# Mutations in an antibody Fv against D-ribose pyranase

The starting design is an antibody Fv that sits across loops and helices of bacterial D-ribose pyranase.

Target: MRKTSLLNSNISSVISKMGHTDMLAIGDCGLPIPKETERIDLALIKGVPGFIETLKAILEELQVEEVLIAKETEKVSPELFTEIKEIIKDTKITFISHEELKKELKDCKAVVRTGEQTPYANIILKSGVVF

Starting design: VH: EVQLVESGAEVKKPGSSVKVSCKASGDSLYWVPISWVRQAPGQGLEWMGGIMLIYDMENYAQKFQGRVTITADESTSTAYMELSSLRSEDTAVYYCARSSSEDDDSDDYYDAMVVWGQGTTVTVSS VL: QSALTQPASVSGSLGQSVTISCTGSSSDPDLMDVVSWYQQHPGKAPNLMIYDDIRISGVSNRFSGSKSGNTASLTISGLQAEDEADYYCSSKLLLLYDVFGGGTKLTVL

Computed backbone of the complex, before any changes:
């Protein structure tokens, strides 16, 4: 684990415990989070923190080999999707439906809730090998 | 327990507008989708549109685009559906419905129309 | 117009089983990811029975939902007179955009 600009101790604690292929999700303000999945709620007010700034901060600390993104994110929120692609560069993207993404959340180690109001602003990060 | 109570029956002339209210008791309208569904006599269910206050988002079925407006007032826990330029084929029962929330006693979130209002009959006649 | 197709009617005798089908458009392969089933008796609001394959609390275990490929099915076993109703399938096209099937009238003979 390397030191980064990420200050949130709950997120850093989850990342430090993640093994290969464990998953961490980042979601918008309205994403339903399963009762059994750890909720890391960053939402302060509508729009704050944003999804993109949260993603950048987490990726400075978490090595990711694959991301799961809803097909609807590209279709409905193309500007956000473009920003995601610029951030994740060559990382493998697996597209799933939004309904399937919601089902996958129960298998995540945690879900980080942002204040983002852009619909379908959600991503599942699958941990790669490396500390 | 969440209940949805709709406003009373209405009789309208063609070309006018109707605004149906849907008051929630026992929970907030803020966190979950609130939908409006209509049913003309002898016909099936037809989704008209919905609102989700947490996203500041409304959406409408293409058939009603430009004629329907859905709003909500969080302070009174009341949602509204207004349908304009009424025609005789708009005669129907109008339901509001909502999904479950994180605050429900249920162990699972159901992204479906869990709670329904009693329905509001709107009759459009000359 | 509905992206979900149901038979207009089905019938069955007391004590038998019936299956109501709901077939999605092939143009959207994810339409059938989660299908909900509603029961509606005359003069009443619809009542959610099944969410995907999960039976809603209080719904008889005679009702079950399943899907295979592009078709969801509602099966009602041990038919009773009170099962005579209209049944609708529903799914989501978008976060805030739902669609209903045309409905199926179940007659109990």
């Amino acid at each position: 684990m390397r030191k980064t600009s990420l200050l949130n101790s709950n997120i850093s604690s989850v990342i430090s415990k993640m093994g290969h292929t464990d998953m961490l999700a980042i979601g918008d303000c309205g994403l339903p989070i399963p009762k059994e999945t750890e909720r890391i709620d960053l939402a302060l007010i509508k729009g704050v923190p944003g999804f993109i700034e949260t993603l950048k901060a987490i990726l400075e600390e978490l090595q990711v080999e694959e991301v799961l993104i809803a097909k609807e994110t590209e279709k409905v929120s193309p500007e956000l999707f473009t920003e995601i692609k610029e951030i994740i560069k060559d990382t493998k993207i697996t597209f799933i439906s939004h309904e399937e993404l919601k089902k996958e959340l129960k298998d995540c180690k945690a879900v980080v809730r942002t204040g983002e109001q852009t619909p379908y602003a959600n991503i599942i990060l699958k941990s790669g090998v490396v500390f | 327990e969440v209940q949805l109570v709709e406003s009373g029956a209405e009789v309208k002339k063609p070309g006018s507008s109707v605004k149906v209210s849907c008051k929630a008791s026992g929970d907030s309208l803020y966190w979950v989708p609130i939908s409006w569904v209509r049913q003309a006599p002898g016909q099936g269910l037809e989704w008209m549109g919905g609102i989700m206050l947490i996203y500041d988002m409304e959406n409408y079925a293409q058939k009603f685009q430009g004629r329907v407006t859905i709003t909500a007032d969080e302070s009174t826990s009341t949602a509204y559906m207004e349908l304009s330029s009424l025609r005789s084929e708009d005669t129907a029962v109008y339901y509001c419905a909502r999904s479950s929330s994180e605050d429900d006693d249920s162990d699972d979130y159901y992204d479906a129309m869990v709670v329904w209002g009693q329905g509001t009959t709107v009759t459009v006649s000359s | 117009q509905s992206a979900l197709t149901q038979p207009a009617s089905v019938s069955g005798s007391l004590g038998q089983s019936v299956t109501i089908s709901c077939t999605g458009s092939s143009s959207d392969p994810d339409l059938m990811d989660v299908v909900s089933w509603y029961q509606q008796h005359p003069g009443k609001a619809p009542n959610l029975m099944i969410y995907d394959d999960i039976r809603i609390s209080g719904v008889s275990n005679r009702f079950s939902g399943s899907k295979s490929g592009n078709t969801a099915s509602l099966t009602i076993s041990g038919l009773q007179a009170e099962d005579e109703a209209d049944y609708y399938c529903s799914s989501k096209l978008l976060l805030l955009y739902d669609v209903f099937g045309g409905g199926t009238k179940l007659t109990v003979l």

Binder residues carry H: (heavy) or L: (light) and are numbered sequentially along each chain; unprefixed residues are the target's. H:Ile54, H:Tyr55 and H:Asp56 meet the loops around Cys29, Lys46 and Gln117, while L:Leu95 rests on Tyr120. Acidic binder residues pair with Arg39 and several lysines.

All structures and effects here come from computation, not experiment. Each mutant is built on the incumbent, the best design so far, and its mutations carry forward only if it ranks higher.

## H:aspartate 107 to arginine, L:tyrosine 51 to lysine, L:leucine 94 to phenylalanine

H:Asp107 grazes Lys35, L:Tyr51 grazes Glu99, and L:Leu94 brushes Val76 and Tyr120. The predicted effect is neutral. L:Lys51 pairs with Glu99 but lies near Lys102, so attraction and repulsion may cancel.

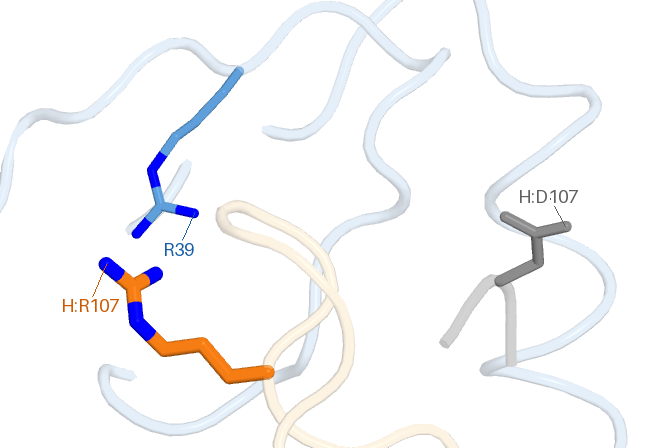
H:aspartate 107 to arginine, overlaid near Arg39, with the old side chain gray, the new orange and the target blue. These views use one predicted model apiece and draw its polar contacts as dashes; the description keeps to bonds found in a majority of the models.

## H:tryptophan 31 to asparagine

The tryptophan only skims Arg113. This mutant is predicted to bind better and becomes the incumbent. H:Asn31 makes no lasting contact, but H:Ile54 gains packing against Gly30 and L:Tyr51 hydrogen-bonds to Glu99. Removing bulk may let the interface settle.

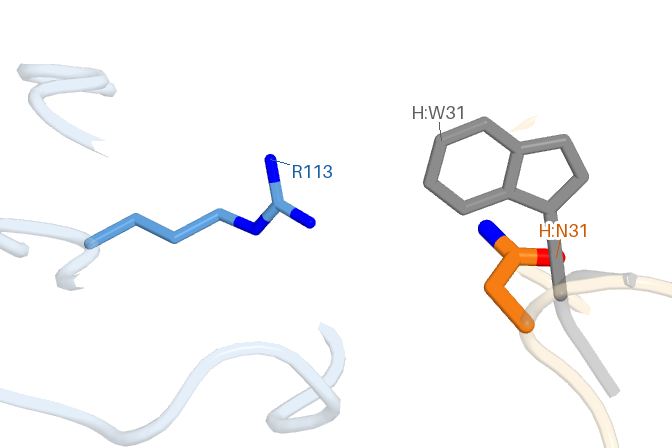
H:tryptophan 31 to asparagine, with Arg113.

## H:aspartate 56 to serine, H:serine 106 to arginine, H:tyrosine 109 to histidine, L:leucine 94 to threonine

H:Asp56 pairs with Lys46 and hydrogen-bonds to Gln117; H:Tyr109 covers Pro32 through Pro34 and bonds to the Ile33 backbone. The others make marginal contact. The set is computed to be unfavorable. H:Ser56 only hydrogen-bonds to Lys46 and H:His109 reaches only Pro32, so lost charge pairing and packing may both contribute.

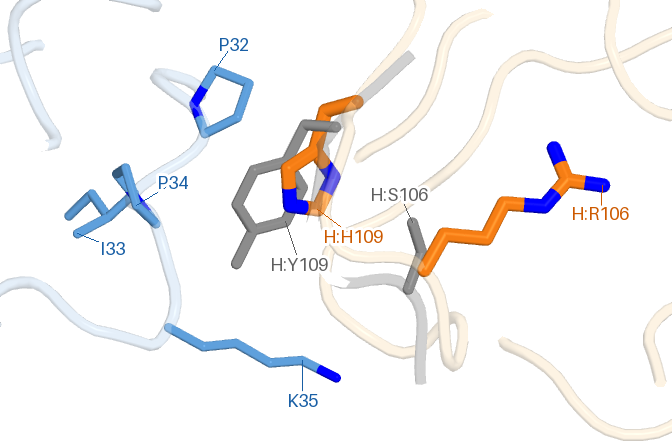
H:tyrosine 109 to histidine and H:serine 106 to arginine, with Pro32 through Lys35.

## H:aspartate 108 to glutamate

The aspartate has no stable target partner. The mutant ranks about level. Glutamate keeps the charge and scarcely reaches Lys106, apparently adding little.

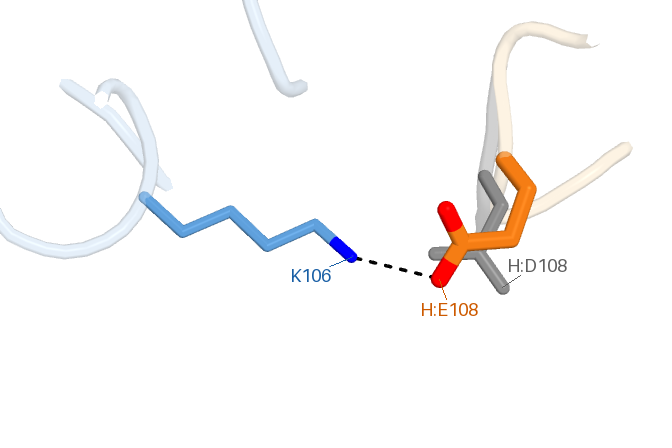
H:aspartate 108 to glutamate, with Lys106.

## H:tyrosine 109 to isoleucine, H:aspartate 111 to serine, L:aspartate 30 to leucine, L:aspartate 52 to asparagine

H:Tyr109 lies along the Pro32 loop. H:Asp111 pairs with Lys102 near Glu99, L:Asp30 with Lys71 and Lys75, and L:Asp52 with Lys103. Together the mutations are expected to enhance affinity, and all carry forward.

H:Ile109 retains Pro32, H:Ser111 hydrogen-bonds to Lys102, L:Leu30 meets Glu72, and L:Asn52 disengages. Less repulsion from Glu99 may help, though no mutation is isolated.

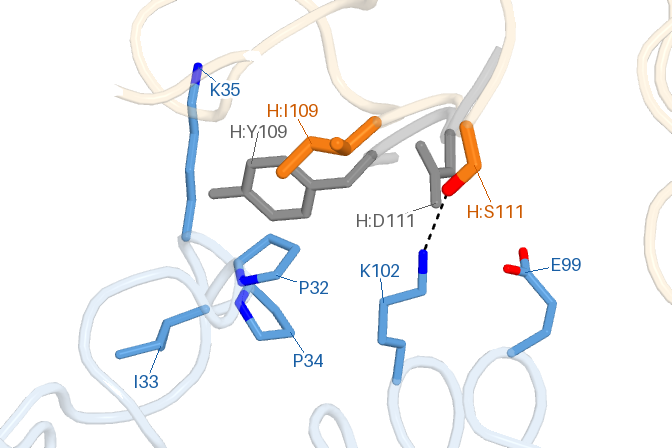
H:tyrosine 109 to isoleucine and H:aspartate 111 to serine, with Pro32, Glu99 and Lys102.

## H:methionine 52 to lysine, H:isoleucine 109 to tyrosine, L:tyrosine 97 to glutamine

Only H:Ile109 has a consistent contact, with Pro32. The predicted effect is positive, giving a new incumbent. H:Lys52 hydrogen-bonds to the Gly30 backbone, while the restored tyrosine bonds to the Ile33 backbone and, through its own backbone, to Lys102. These bonds may share the credit with a new salt bridge from H:Asp108 to Lys106.

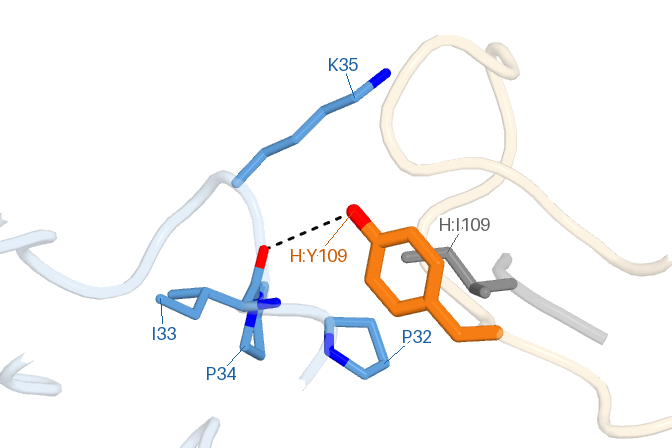
H:isoleucine 109 to tyrosine, with Pro32 through Lys35.

## L:leucine 30 to aspartate

The leucine now leans against Lys75. Predicted binding is essentially unchanged, so leucine stays. L:Asp30 and L:Asp33 both pair with Lys71, perhaps balancing the lost packing.

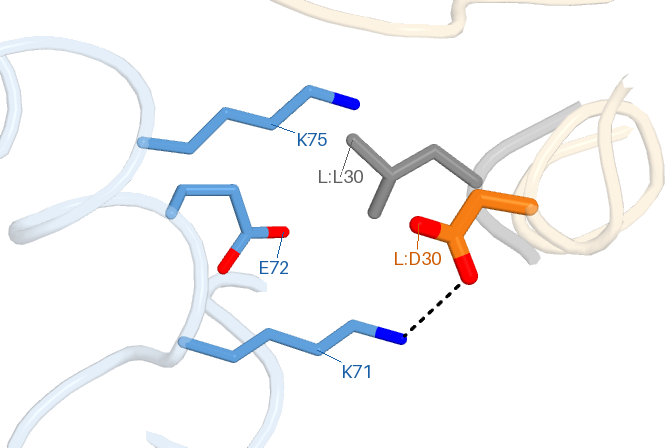
L:leucine 30 to aspartate, with Lys71, Glu72 and Lys75.

## L:tyrosine 51 to arginine

This framework tyrosine lies against Glu99 and hydrogen-bonds to it. The mutant is predicted to bind far worse. Arginine finds no steady partner, and heavy-chain bonds to Gly30, Lys35 and Lys106 disappear. Charge alone seems an unlikely cause, since lysine is tolerated in the first mutant, where the tyrosine it replaces is hardly engaged.

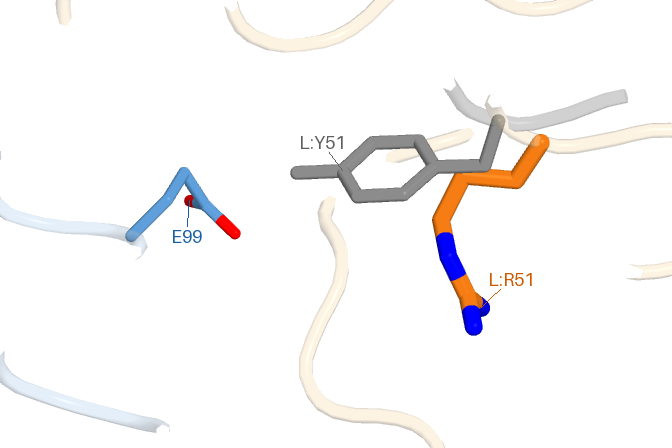
L:tyrosine 51 to arginine, with Glu99.

## H:tyrosine 55 to leucine, L:tyrosine 51 to arginine, L:leucine 95 to isoleucine

H:Tyr55 hydrogen-bonds to Asp28 and nestles among Cys29, Gly30, Gln117 and Pro119. L:Tyr51 holds Glu99, and L:Leu95 covers Pro119 and Tyr120. The mutant ranks far lower. It cannot be placed reliably, so its contacts are unknown, but it includes the arginine already unfavorable alone.

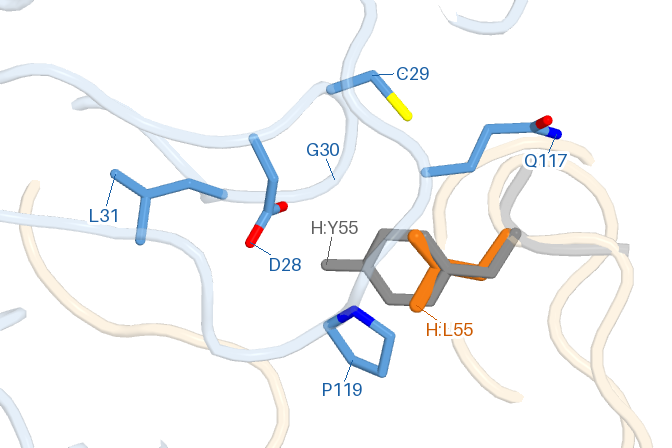
H:tyrosine 55 to leucine, overlaid on the incumbent's pose, with Asp28, Gln117 and Pro119.

## H:tyrosine 55 to methionine, H:aspartate 104 to glutamate, L:leucine 94 to arginine, L:leucine 95 to isoleucine

H:Tyr55 engages Asp28, and the H:Asp104 backbone bonds to Lys35. Both leucines touch Tyr120, with L:Leu94 also against Glu72 and Val76. The predicted effect is strongly negative. No dependable binding geometry emerges; losing the tyrosine and putting charge beside Val76 are plausible causes.

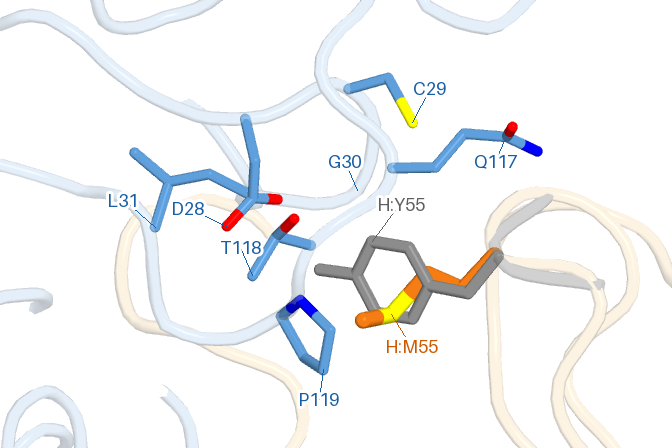
H:tyrosine 55 to methionine, overlaid on the incumbent's pose, with Asp28, Gln117 and Pro119.

## H:asparagine 31 to serine, H:tyrosine 55 to phenylalanine, L:aspartate 28 to tryptophan

H:Asn31 brushes Cys29 and Gly30, H:Tyr55 bonds to Asp28, and L:Asp28 pairs with Lys75. This combination is expected to reduce affinity sharply, and its placement is uncertain. Phenylalanine lacks the hydroxyl that can bond to Asp28, but removing the light-chain salt bridge could also matter.

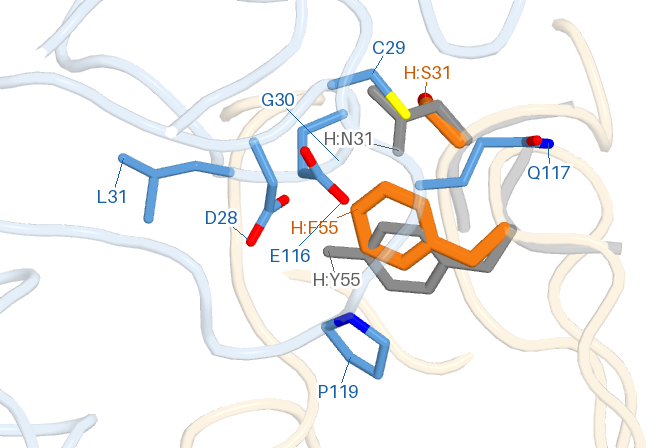
H:tyrosine 55 to phenylalanine and H:asparagine 31 to serine, overlaid on the incumbent's pose, with Asp28 through Leu31.

## H:leucine 53 to threonine, L:leucine 30 to arginine, L:aspartate 33 to glutamate

H:Leu53 skims Lys46, L:Leu30 rests on Lys75, and L:Asp33 sits near the like-charged Glu72. The mutant ranks lower. L:Arg30 brings positive charge beside Lys75, a likely repulsion that leucine and aspartate avoid. L:Leu94 and L:Leu95 also lose some packing.

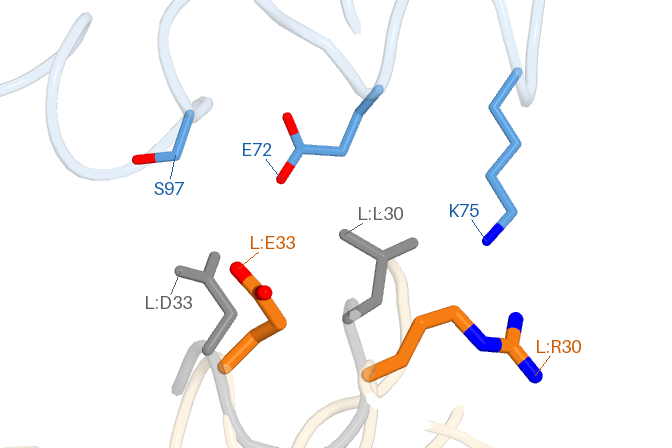
L:leucine 30 to arginine and L:aspartate 33 to glutamate, with Glu72, Lys75 and Ser97.

## H:tyrosine 30 to arginine, H:glutamate 102 to aspartate, H:serine 106 to aspartate, L:leucine 95 to isoleucine

H:Tyr30 touches Lys46, H:Glu102 engages Pro32, Ile33 and Arg39, H:Ser106 grazes Lys35, and L:Leu95 covers Pro119 and Tyr120. The computed effect is negligible. Several backbone bonds vanish, but H:Asp102 keeps the Arg39 salt bridge and L:Ile95 preserves leucine's contacts, which may suffice.

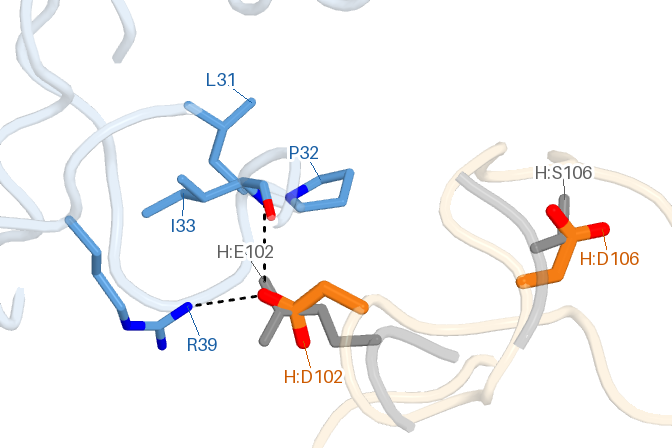
H:glutamate 102 to aspartate and H:serine 106 to aspartate, with Pro32, Ile33 and Arg39.

## H:isoleucine 34 to valine, H:serine 111 to aspartate, H:alanine 112 to glycine, L:leucine 30 to aspartate

H:Ser111 hydrogen-bonds to Glu99 and Lys102, and L:Leu30 touches Lys75; the other two lack persistent contacts. The set is computed to be favorable and is kept.

H:Asp111 pairs with Lys102 despite nearby Glu99, and L:Asp30 with Lys71 and Lys75. L:Asp33 and L:Asp53 gain salt bridges to Lys71 and Lys103, respectively. Wider charge pairing may explain the gain, although L:Asp30 alone is neutral.

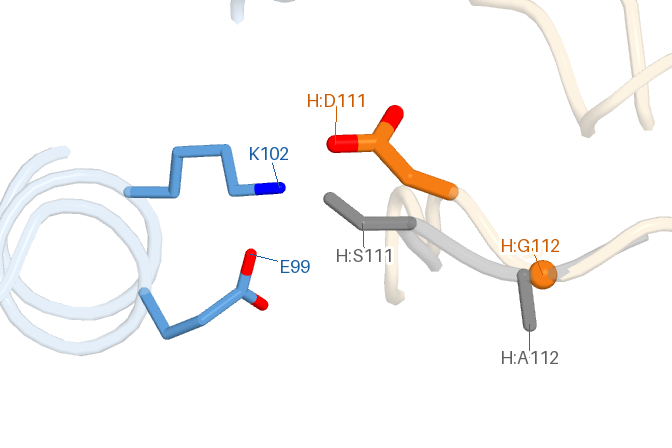
H:serine 111 to aspartate and H:alanine 112 to glycine, with Glu99 and Lys102.

## The final design and the target's preferences

This last mutant is the best overall, ranking far higher than the start, with a confidently predicted interface.

Final design: VH: EVQLVESGAEVKKPGSSVKVSCKASGDSLYNVPVSWVRQAPGQGLEWMGGIKLIYDMENYAQKFQGRVTITADESTSTAYMELSSLRSEDTAVYYCARSSSEDDDSDDYYDGMVVWGQGTTVTVSS VL: QSALTQPASVSGSLGQSVTISCTGSSSDPDLMDVVSWYQQHPGKAPNLMIYNDIRISGVSNRFSGSKSGNTASLTISGLQAEDEADYYCSSKLLLLQDVFGGGTKLTVL

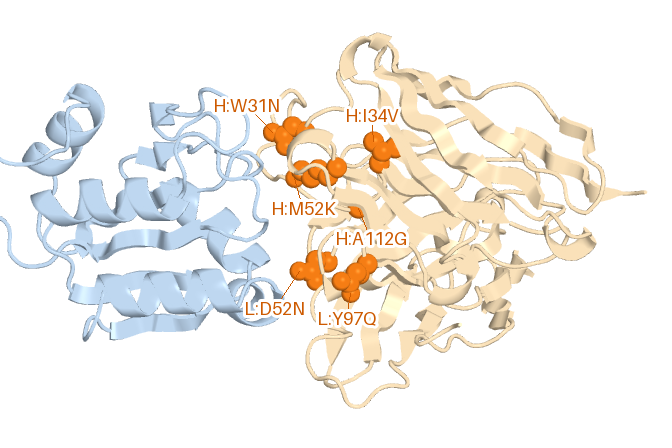
The final complex, target pale blue and binder pale orange, with side chains differing from the start as orange spheres.

The predictions favor tyrosines that both pack and hydrogen-bond: H:Tyr55 at Asp28, L:Tyr51 at Glu99 and, less strictly, H:Tyr109 along the Pro32 loop. Every mutant lacking H:Tyr55 ranks far lower, though each carries other mutations. Nonpolar side chains suit H:54 against Cys29 and L:94 and L:95 around Tyr120, while H:Lys52 offers a hydrogen bond to Gly30.

Around these, the favored design sets acids against positive charges: H:56 at Lys46, H:102 at Arg39, H:108 at Lys106, H:111 at Lys102, and light-chain aspartates at Lys71, Lys75 and Lys103. Not every salt bridge appears necessary. The predictions argue against tryptophan at H:31, arginine at L:51 and, more tentatively, positive charge facing Lys75.